# A minibinder against a Planctomycetota DUF1569 protein

The starting design was a 67-residue minibinder that rested its helices 2 and 4 on a largely hydrophobic patch of a DUF1569 domain-containing protein from Planctomycetota. All complexes described here were modeled, and all binding outcomes are predictions drawn from them rather than measurements.

Target sequence: MPVDTAKVEGRRQLKFSTLDDILAELERLNQSKLRTLGNWSPGQILRHLSVPMDWCLDGAKVQAPWYVRLFGWFMKNRFLRNPMPAGFALPEATAKYLVPEETSWEEGLRILRTSIQRLKTESQRHRSPFLGELTREQWDQLHCRHAELHLSFLIPEAV

Starting binder: SDEIYKTMTFNQLMKRAMQLIEEAEGAGGEEEAEEELSEEEKAERRRKRQESVKVELLAVAKYAEEQ

The two are predicted to dock like this:
């Protein structure tokens, strides 16, 4: 029975300023047993985080409807500088490309580390399907907000 | 009116925005009535729906951006 992620309580409060902050958190999580508060396994969460990272480097073929893009343009700074809301979903036609396939923690970690390394070494960025044109720095902040949201569902437990 | 949005939290405003987006996509009972319409009439109904949703969506954005 799926969890309504908009109503989940007990999520961690995370704040990342740089891509390296994400990597540091991944290393801490890697040393713990993990429980998720949401519907995705820990590995699926990592795979999901890599998708928009790869899209901004490679280009995505998916585009949000015009009224969604107008909303995104209006809200751009709010989404870049403040926490993303839990349970906010893009339209179904776009959302299906964001649902992660089953992925082990170790495979997800390999994938996400690779995507972050690409973000640090490659300079070209494509436009956001939701927010439009973003600078490299703005993309990095969006990735931070995105990672804060999804990693907040992961609860490290005592070994 | 916009007054209801003034009292909503950011998360409530985002949930409202998602509902409006779904309405613009054509969710709901109006789809049954559209089966009797020409393609041109369907397109015009869709355009009007999307424009109406746009107006309301921007109202939501106004209050959400302030939070």
């Amino acid at each position: 029975m799926p969890v309504d992620t908009a109503k989940v309580e007990g999520r961690r409060q995370l704040k990342f300023s740089t891509l390296d902050d994400i990597l540091a958190e991944l290393e801490r999580l890697n040393q713990s047993k993990l429980r998720t508060l949401g519907n995705w396994s820990p590995g699926q969460i990592l795979r999901h985080l890599s998708v928009p990272m790869d899209w901004c480097l490679d280009g995505a073929k998916v585009q949000a409807p015009w009224y969604v893009r107008l909303f995104g343009w209006f809200m751009k700074n709010r989404f870049l500088r403040n926490p993303m809301p839990a349970g906010f979903a893009l339209p179904e036609a776009t959302a299906k490309y964001l649902v992660p396939e089953e992925t082990s923690w170790e495979e997800g970690l390999r994938i996400l580390r690779t995507s972050i390394q690409r973000l640090k070494t490659e300079s070209q960025r494509h436009r956001s399907p939701f927010l439009g044109e973003l600078t490299r720095e703005q993309w990095d902040q969006l990735h931070c907000r995105h990672a804060e949201l999804h990693l907040s569902f992961l609860i490290p437990e005592a070994v | 009116s916009d007054e209801i949005y003034k009292t909503m939290t950011f998360n409530q405003l985002m949930k409202r925005a998602m509902q409006l987006i779904e309405e613009a996509e054509g969710a709901g009972g109006e789809e049954e009535a559209e089966e009797e319409l020409s393609e041109e009439e369907k397109a015009e109904r869709r355009r009007k729906r999307q424009e109406s949703v746009k107006v309301e969506l921007l109202a939501v954005a106004k209050y959400a951006e302030e939070q």

The patch comprised the target's helical residues from W66 to F79 and loop residues including P85 and F88. From the binder's helix 2, F10, M14, A17, M18, I21 and A24 packed against it, and E25 hydrogen-bonded to target Y67. From helix 4, Q50 hydrogen-bonded to target W66, while K54, L57, L58, A61 and A64 lay along the stretch from target W66 to M75.

Every mutation was made in the binder, on the best design so far, called the parent.

## Helix 4 and the rim of the patch

Trial 1 put M18A and K54W in the binder: likely on par with the parent. On helix 2, alanine still reached target F88, as methionine had. On helix 4, tryptophan kept the lysine's packing on target W66 and L70 and added Y67 and F71, while binder E25 picked up target P91. The wider aromatic contact brought no net gain, although the smaller residue at 18 may have offset it. Neither mutation was kept.

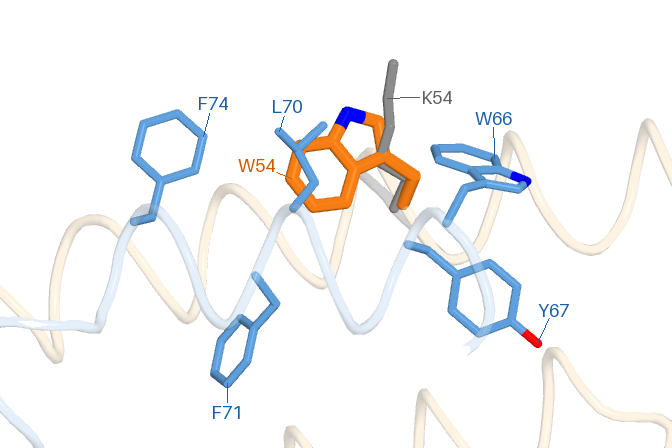
K54W beside target W66, Y67, L70, F71 and F74, with the old side chain in gray, the new one in orange and target residues in blue. Dashes in these pictures mark polar contacts in a single prediction; the description keeps to bonds found in a majority of the models.

In trial 2, the predicted effect of R46K and E65Q on binding was positive. Both lay on helix 4, where position 46 had no steady target contact before or after. Glutamate at 65 had grazed target F74 and M75, and glutamine grazed R78 as well. A neutral amide may suit this nonpolar edge better than a carboxylate, but such light contacts explain little and neither change was tested alone. The pair became the parent.

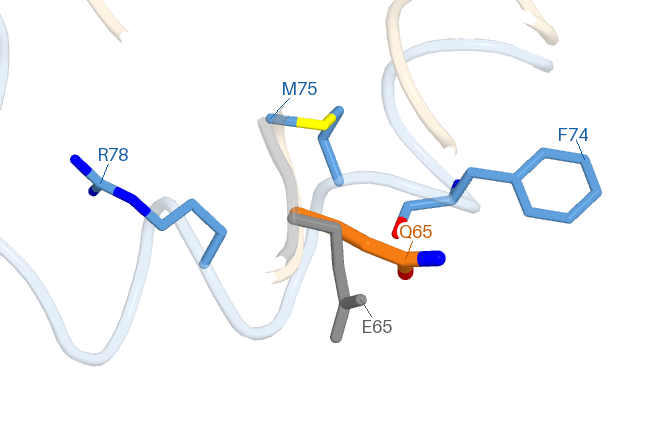
E65Q near target F74, M75 and R78.

## The central hydrophobic face

When trial 3 made F10V, predicted binding went down sharply. The phenylalanine on helix 2 had packed against target M75, R78 and P85, whereas valine reached only R78. Binder M14 gained target P85, and binder Q65 hydrogen-bonded to the backbone of target F74, but these did not compensate. Valine was probably too short to span the site, and F10 stayed.

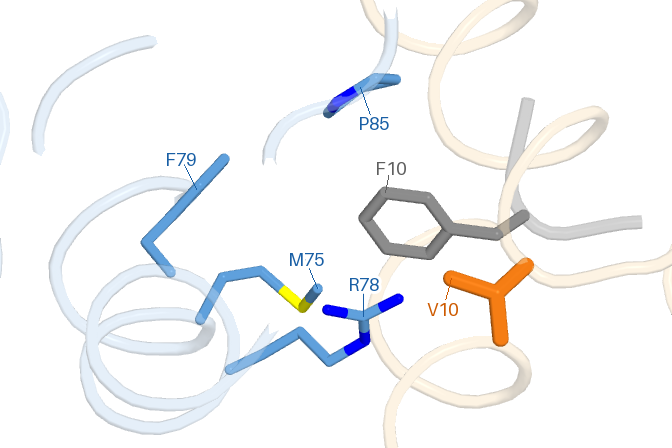
F10V among target M75, R78, F79 and P85.

Trial 4 introduced A17M and Q50R: likely a far poorer binder than the parent. Binder A17 had sat against target F71, and Q50 had hydrogen-bonded to target W66 and packed on Y67. The variant could not be placed reliably, so its contacts were unknown. Methionine may have crowded F71, or the longer, charged arginine may have fitted badly by W66. Both were dropped.

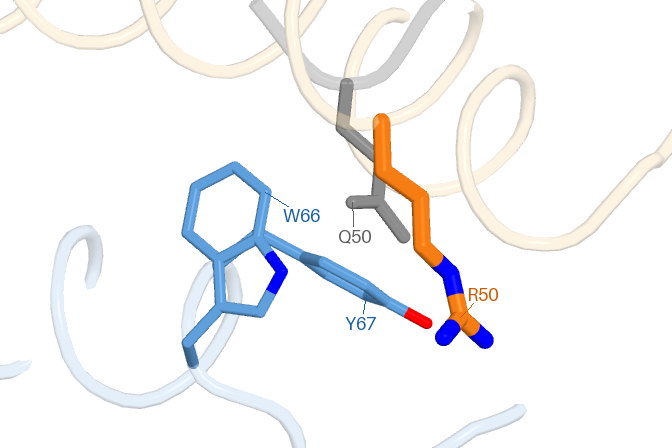
Q50R beside target W66 and Y67.

In trial 5, the expected effect of M14F and L57F on binding was strongly negative. In the parent, M14 on helix 2 lay among target F71, M75, F79 and F88, and L57 on helix 4 covered Y67 and F71. No trustworthy complex emerged for the variant. Two rigid rings converging on F71 may have overfilled a space that aliphatic chains had fitted, and the parent was retained.

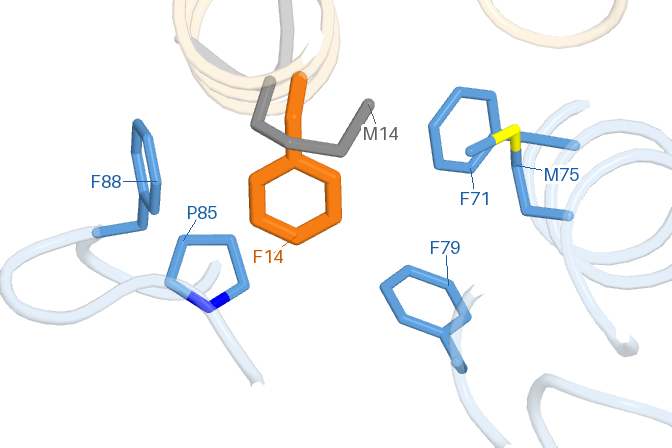
M14F among target F71, M75, F79, P85 and F88.

With I21V in trial 6, predicted binding stayed put. Isoleucine and valine both packed on target V68 from helix 2, which suggests that a branched hydrophobic residue of either size was enough there. I21 remained.

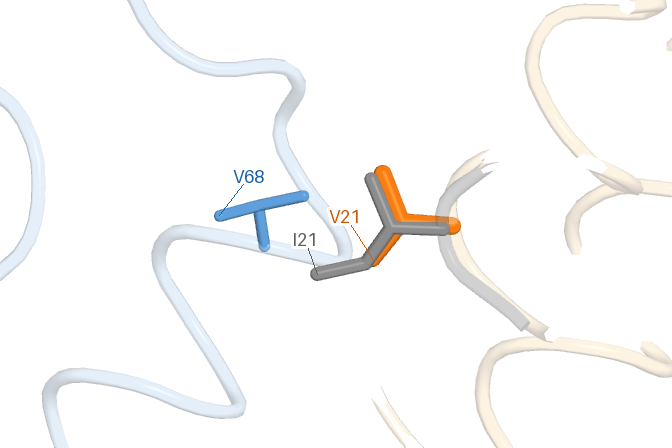
I21V next to target V68.

Trial 7 combined F10P and M14Q: likely a much weaker binder than the parent. Between them, the original residues had covered target F71, M75, R78, F79, P85 and F88, but the variant had no dependable binding position. Proline removed the aromatic ring and could have disturbed helix 2, while glutamine put a polar group in hydrophobic surroundings. Either could account for the loss, and neither was adopted.

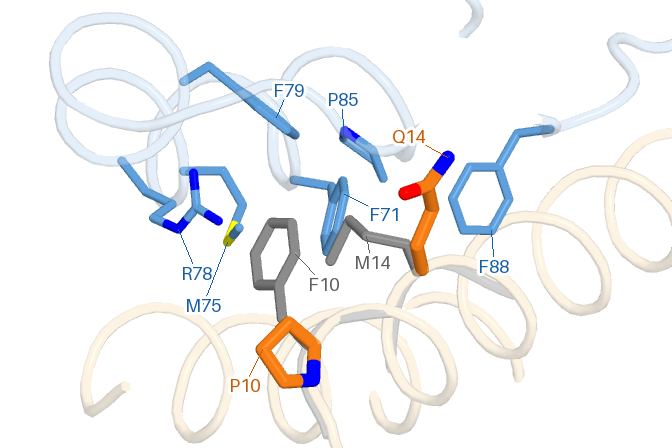
F10P and M14Q laid onto the parent's pose, with target F71, M75, R78, F79, P85 and F88.

The computed effect of A17V and M18F in trial 8 was negative. These helix 2 positions kept their respective partners, target F71 and F88. On helix 4, binder V53 and K54 gained target Y67 and Q65 packed on M75, but L58 lost F74. The extra bulk may have shifted how the helices sat, though the contacts did not show which mutation was responsible. The pair was discarded.

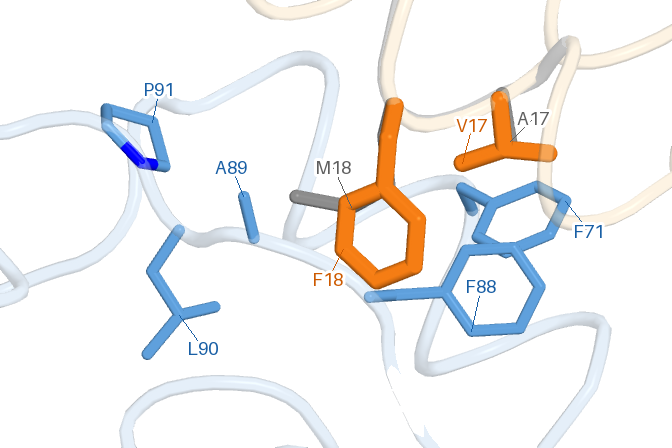
A17V and M18F with target F71, F88, A89, L90 and P91.

When trial 9 made K54S and A64V on helix 4, predicted binding fell steeply. Serine kept target W66 but lost L70, which both lysine and tryptophan had reached. Valine at 64 added target R78 to the alanine's contact with M75. Binder F10 meanwhile lost M75, and Q65 gained a hydrogen bond to the target F74 backbone. Too little reach at 54 or crowding at 64 could explain the result, and neither was carried forward.

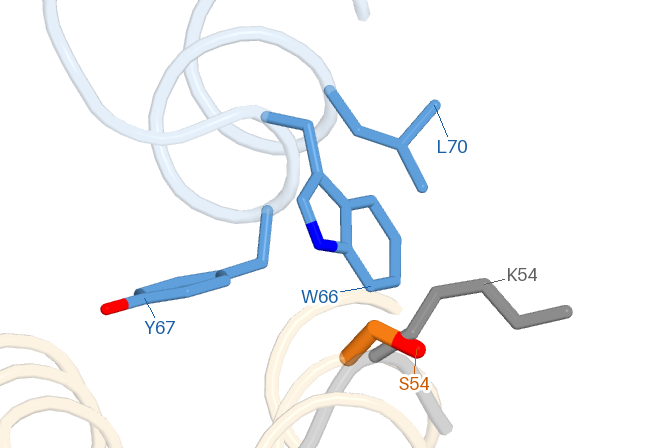
K54S beside target W66, Y67 and L70.

## Around target W66, Y67 and F71

Trial 10 placed A24G in the binder: likely a better binder than the parent. Alanine on helix 2 had packed on target Y67, which glycine only brushed. However, neighboring binder E25 gained packing on target P65 and a backbone hydrogen bond to Y67, and binder Q50 packed on W66. Removing the methyl group probably let this end of the helix settle closer to the target. A24G joined the parent.

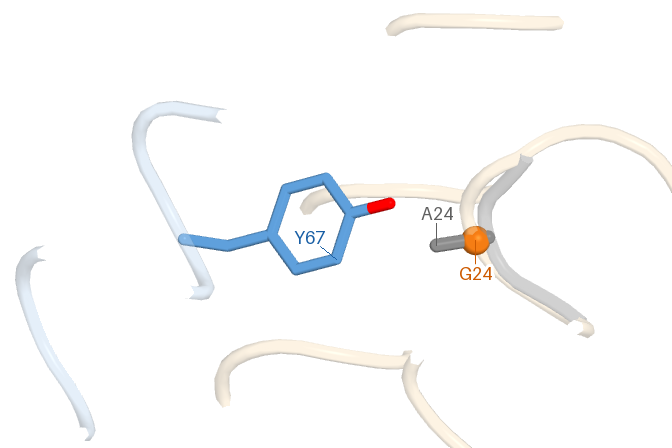
A24G next to target Y67.

In trial 11, the predicted effect of V60I on binding was neutral. Valine on helix 4 had made only glancing contact with target F71, and the longer isoleucine packed against it. That ring was already covered by other binder residues, so the addition may have offered little. V60 was retained.

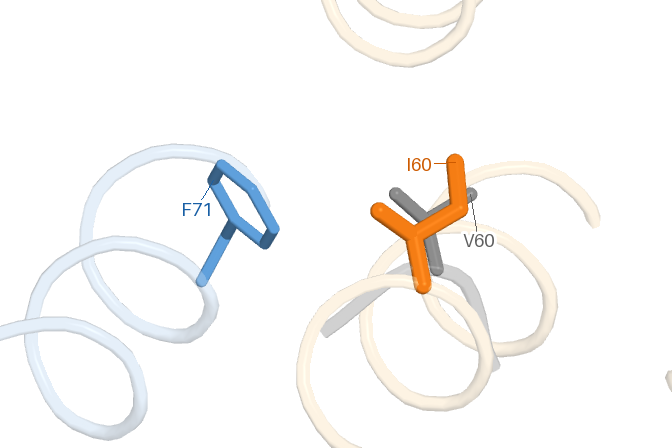
V60I next to target F71.

With M14F and Q65E in trial 12, expected binding went down. Phenylalanine at 14 kept target F79, P85 and F88 but lost the methionine's contact with F71. Glutamate at 65 packed on target M75 as well as F74, and binder L58 lost F74. Since M14F gave a bound pose here, it did not by itself always cause the loss of pose seen in trial 5. The result was consistent with a preference for flexible methionine at 14 or neutral glutamine at 65, without separating them. The parent stood.

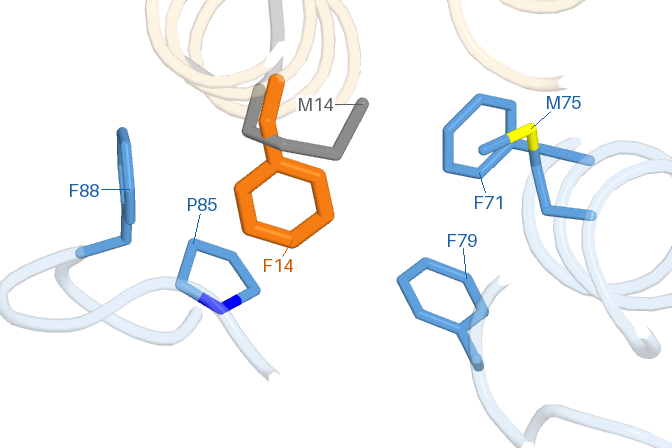
M14F with target F71, M75, F79, P85 and F88.

Trial 13 paired Q50N and V60S on helix 4: likely a far poorer binder than the parent. Q50 had hydrogen-bonded to target W66 and packed on W66 and Y67, while V60 had skimmed F71. The variant's placement was too uncertain to assign contacts. Asparagine may have been too short to reach W66, and serine brought a polar group near F71. Both also favor helices only weakly, and neither was kept.

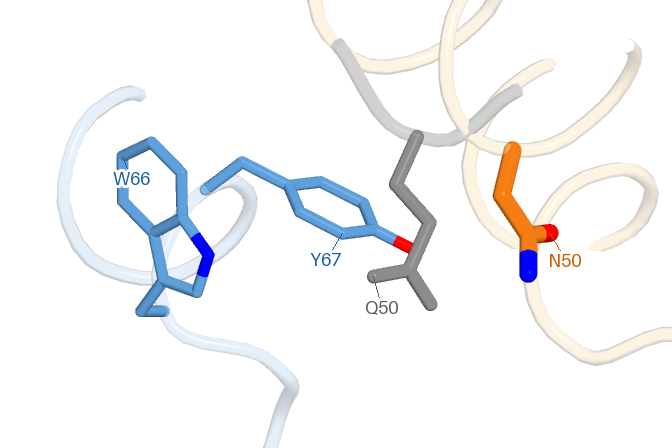
Q50N beside target W66 and Y67.

In trial 14, the modeled effect of F10P and L57I on binding was severely negative. Binder F10 had covered target M75, R78 and P85, and L57 had covered Y67 and F71. As in trial 7, a variant with proline at 10 found no convincing pose. That made proline the likelier cause, although isoleucine's branching close to the backbone could also have altered the fit at 57. Both were set aside.

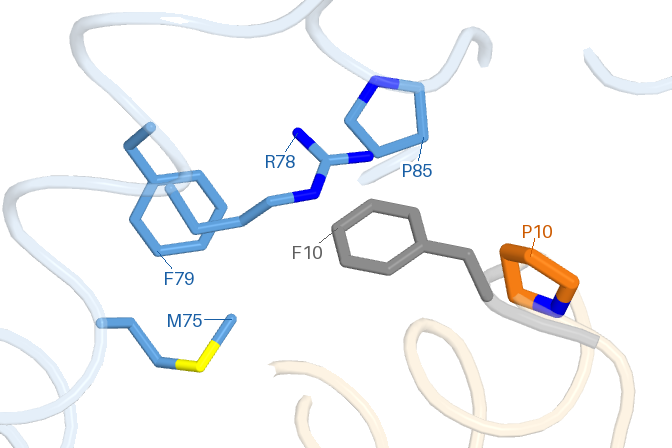
F10P laid onto the parent's pose, with target M75, R78, F79 and P85.

## The target's loop side and the binder's periphery

When trial 15 made T7S, predicted binding held level. Neither threonine nor serine at this helix 1 position had a lasting contact with the target, so the conservative swap had little to act on. T7 stayed.

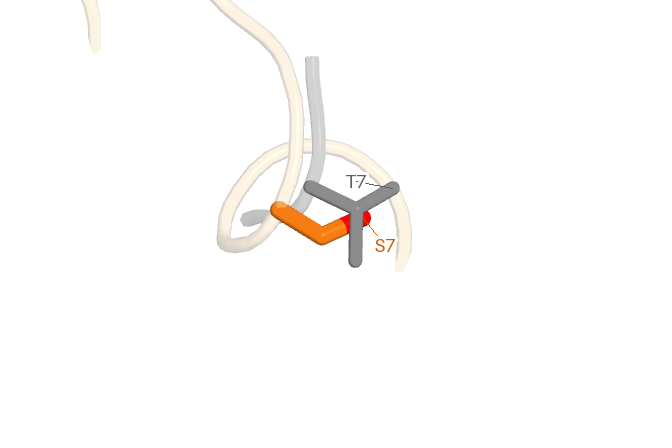
T7S, with no target residue close enough to be drawn.

Trial 16 introduced K15Y and L58S: likely a poorer binder than the parent. On helix 2, tyrosine packed on target F88 and hydrogen-bonded to the A86 backbone, where lysine had made no steady contact. On helix 4, serine gave up the leucine's packing on target L70 and F74. The lost hydrophobic cover probably outweighed the new loop contacts, but K15Y was not tested alone. Neither was adopted.

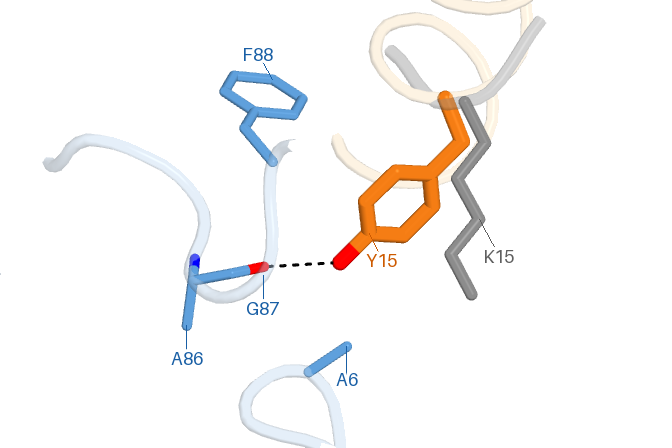
K15Y near target A86, G87 and F88.

In trial 17, the predicted effect of F10Y on binding was neutral. Tyrosine packed on target M75, R78 and P85 just as phenylalanine had. Set beside the valine result, this suggested that the large ring mattered and that a hydroxyl was tolerated without benefit. F10 remained.

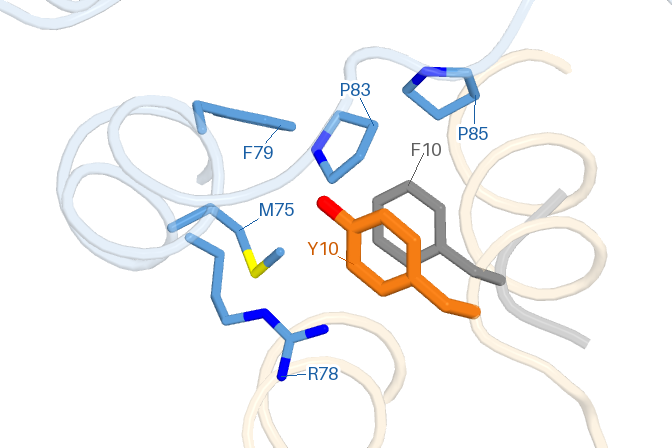
F10Y among target M75, R78, F79, P83 and P85.

With E36G and Q67M in trial 18, predicted binding went up. Binder loop position 36 stayed clear of steady target contact, and at the binder's terminal position 67, methionine only brushed target R78, as glutamine had. The contacts did not explain the gain or assign it to either mutation. Both were carried forward.

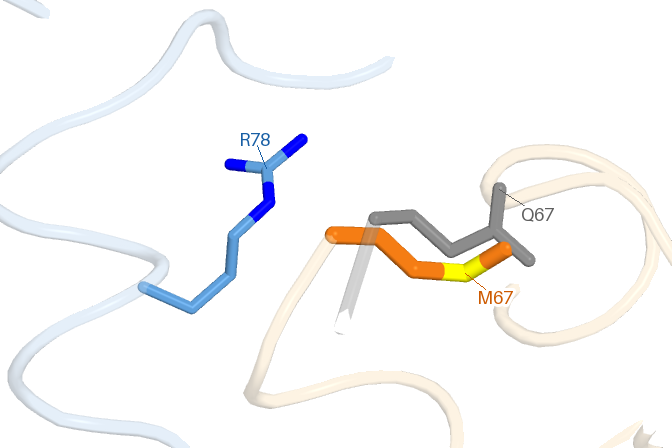
Q67M near target R78.

## The resulting complex

The best design was the trial 18 variant, carrying A24G, E36G, R46K, E65Q and Q67M. It was predicted to bind far better than the starting design, with a confidently modeled interface.

Final binder: SDEIYKTMTFNQLMKRAMQLIEEGEGAGGEEEAEEGLSEEEKAERKRKRQESVKVELLAVAKYAQEM

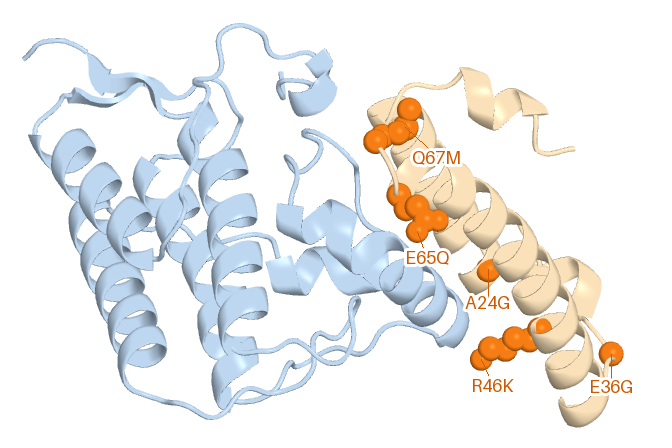
The whole final complex, with the target in pale blue, the binder in pale orange and side chains that differ from the start as orange spheres.

## What this target wants from a binder

The predictions favor closely fitted hydrophobic cover from both helices. The clearest requirement is a large aromatic residue, phenylalanine or tyrosine, at binder position 10 against target M75, R78 and P85. Isoleucine or valine serves at 21 against target V68, and at 60 beside F71. Evidence from paired mutations also favors flexible methionine at 14, leucines at 57 and 58 over target Y67, L70, F71 and F74, a side chain at 54 long enough to reach L70, and small alanines at 17 and 64.

At the edges, the models favor glycine at binder position 24, which appears to let E25 hydrogen-bond to target Y67 through its backbone as well as its side chain. Less certainly, they favor glutamine at 50 for the hydrogen bond to target W66, and glutamine at 65 by the F74 backbone.

They argue against valine or proline at 10 and, more tentatively, against added bulk around target F71 at 14, 17 or 57, and polar replacements for the hydrophobic residues at 14, 58 or 60. Extra contacts alone did not reliably improve predicted binding.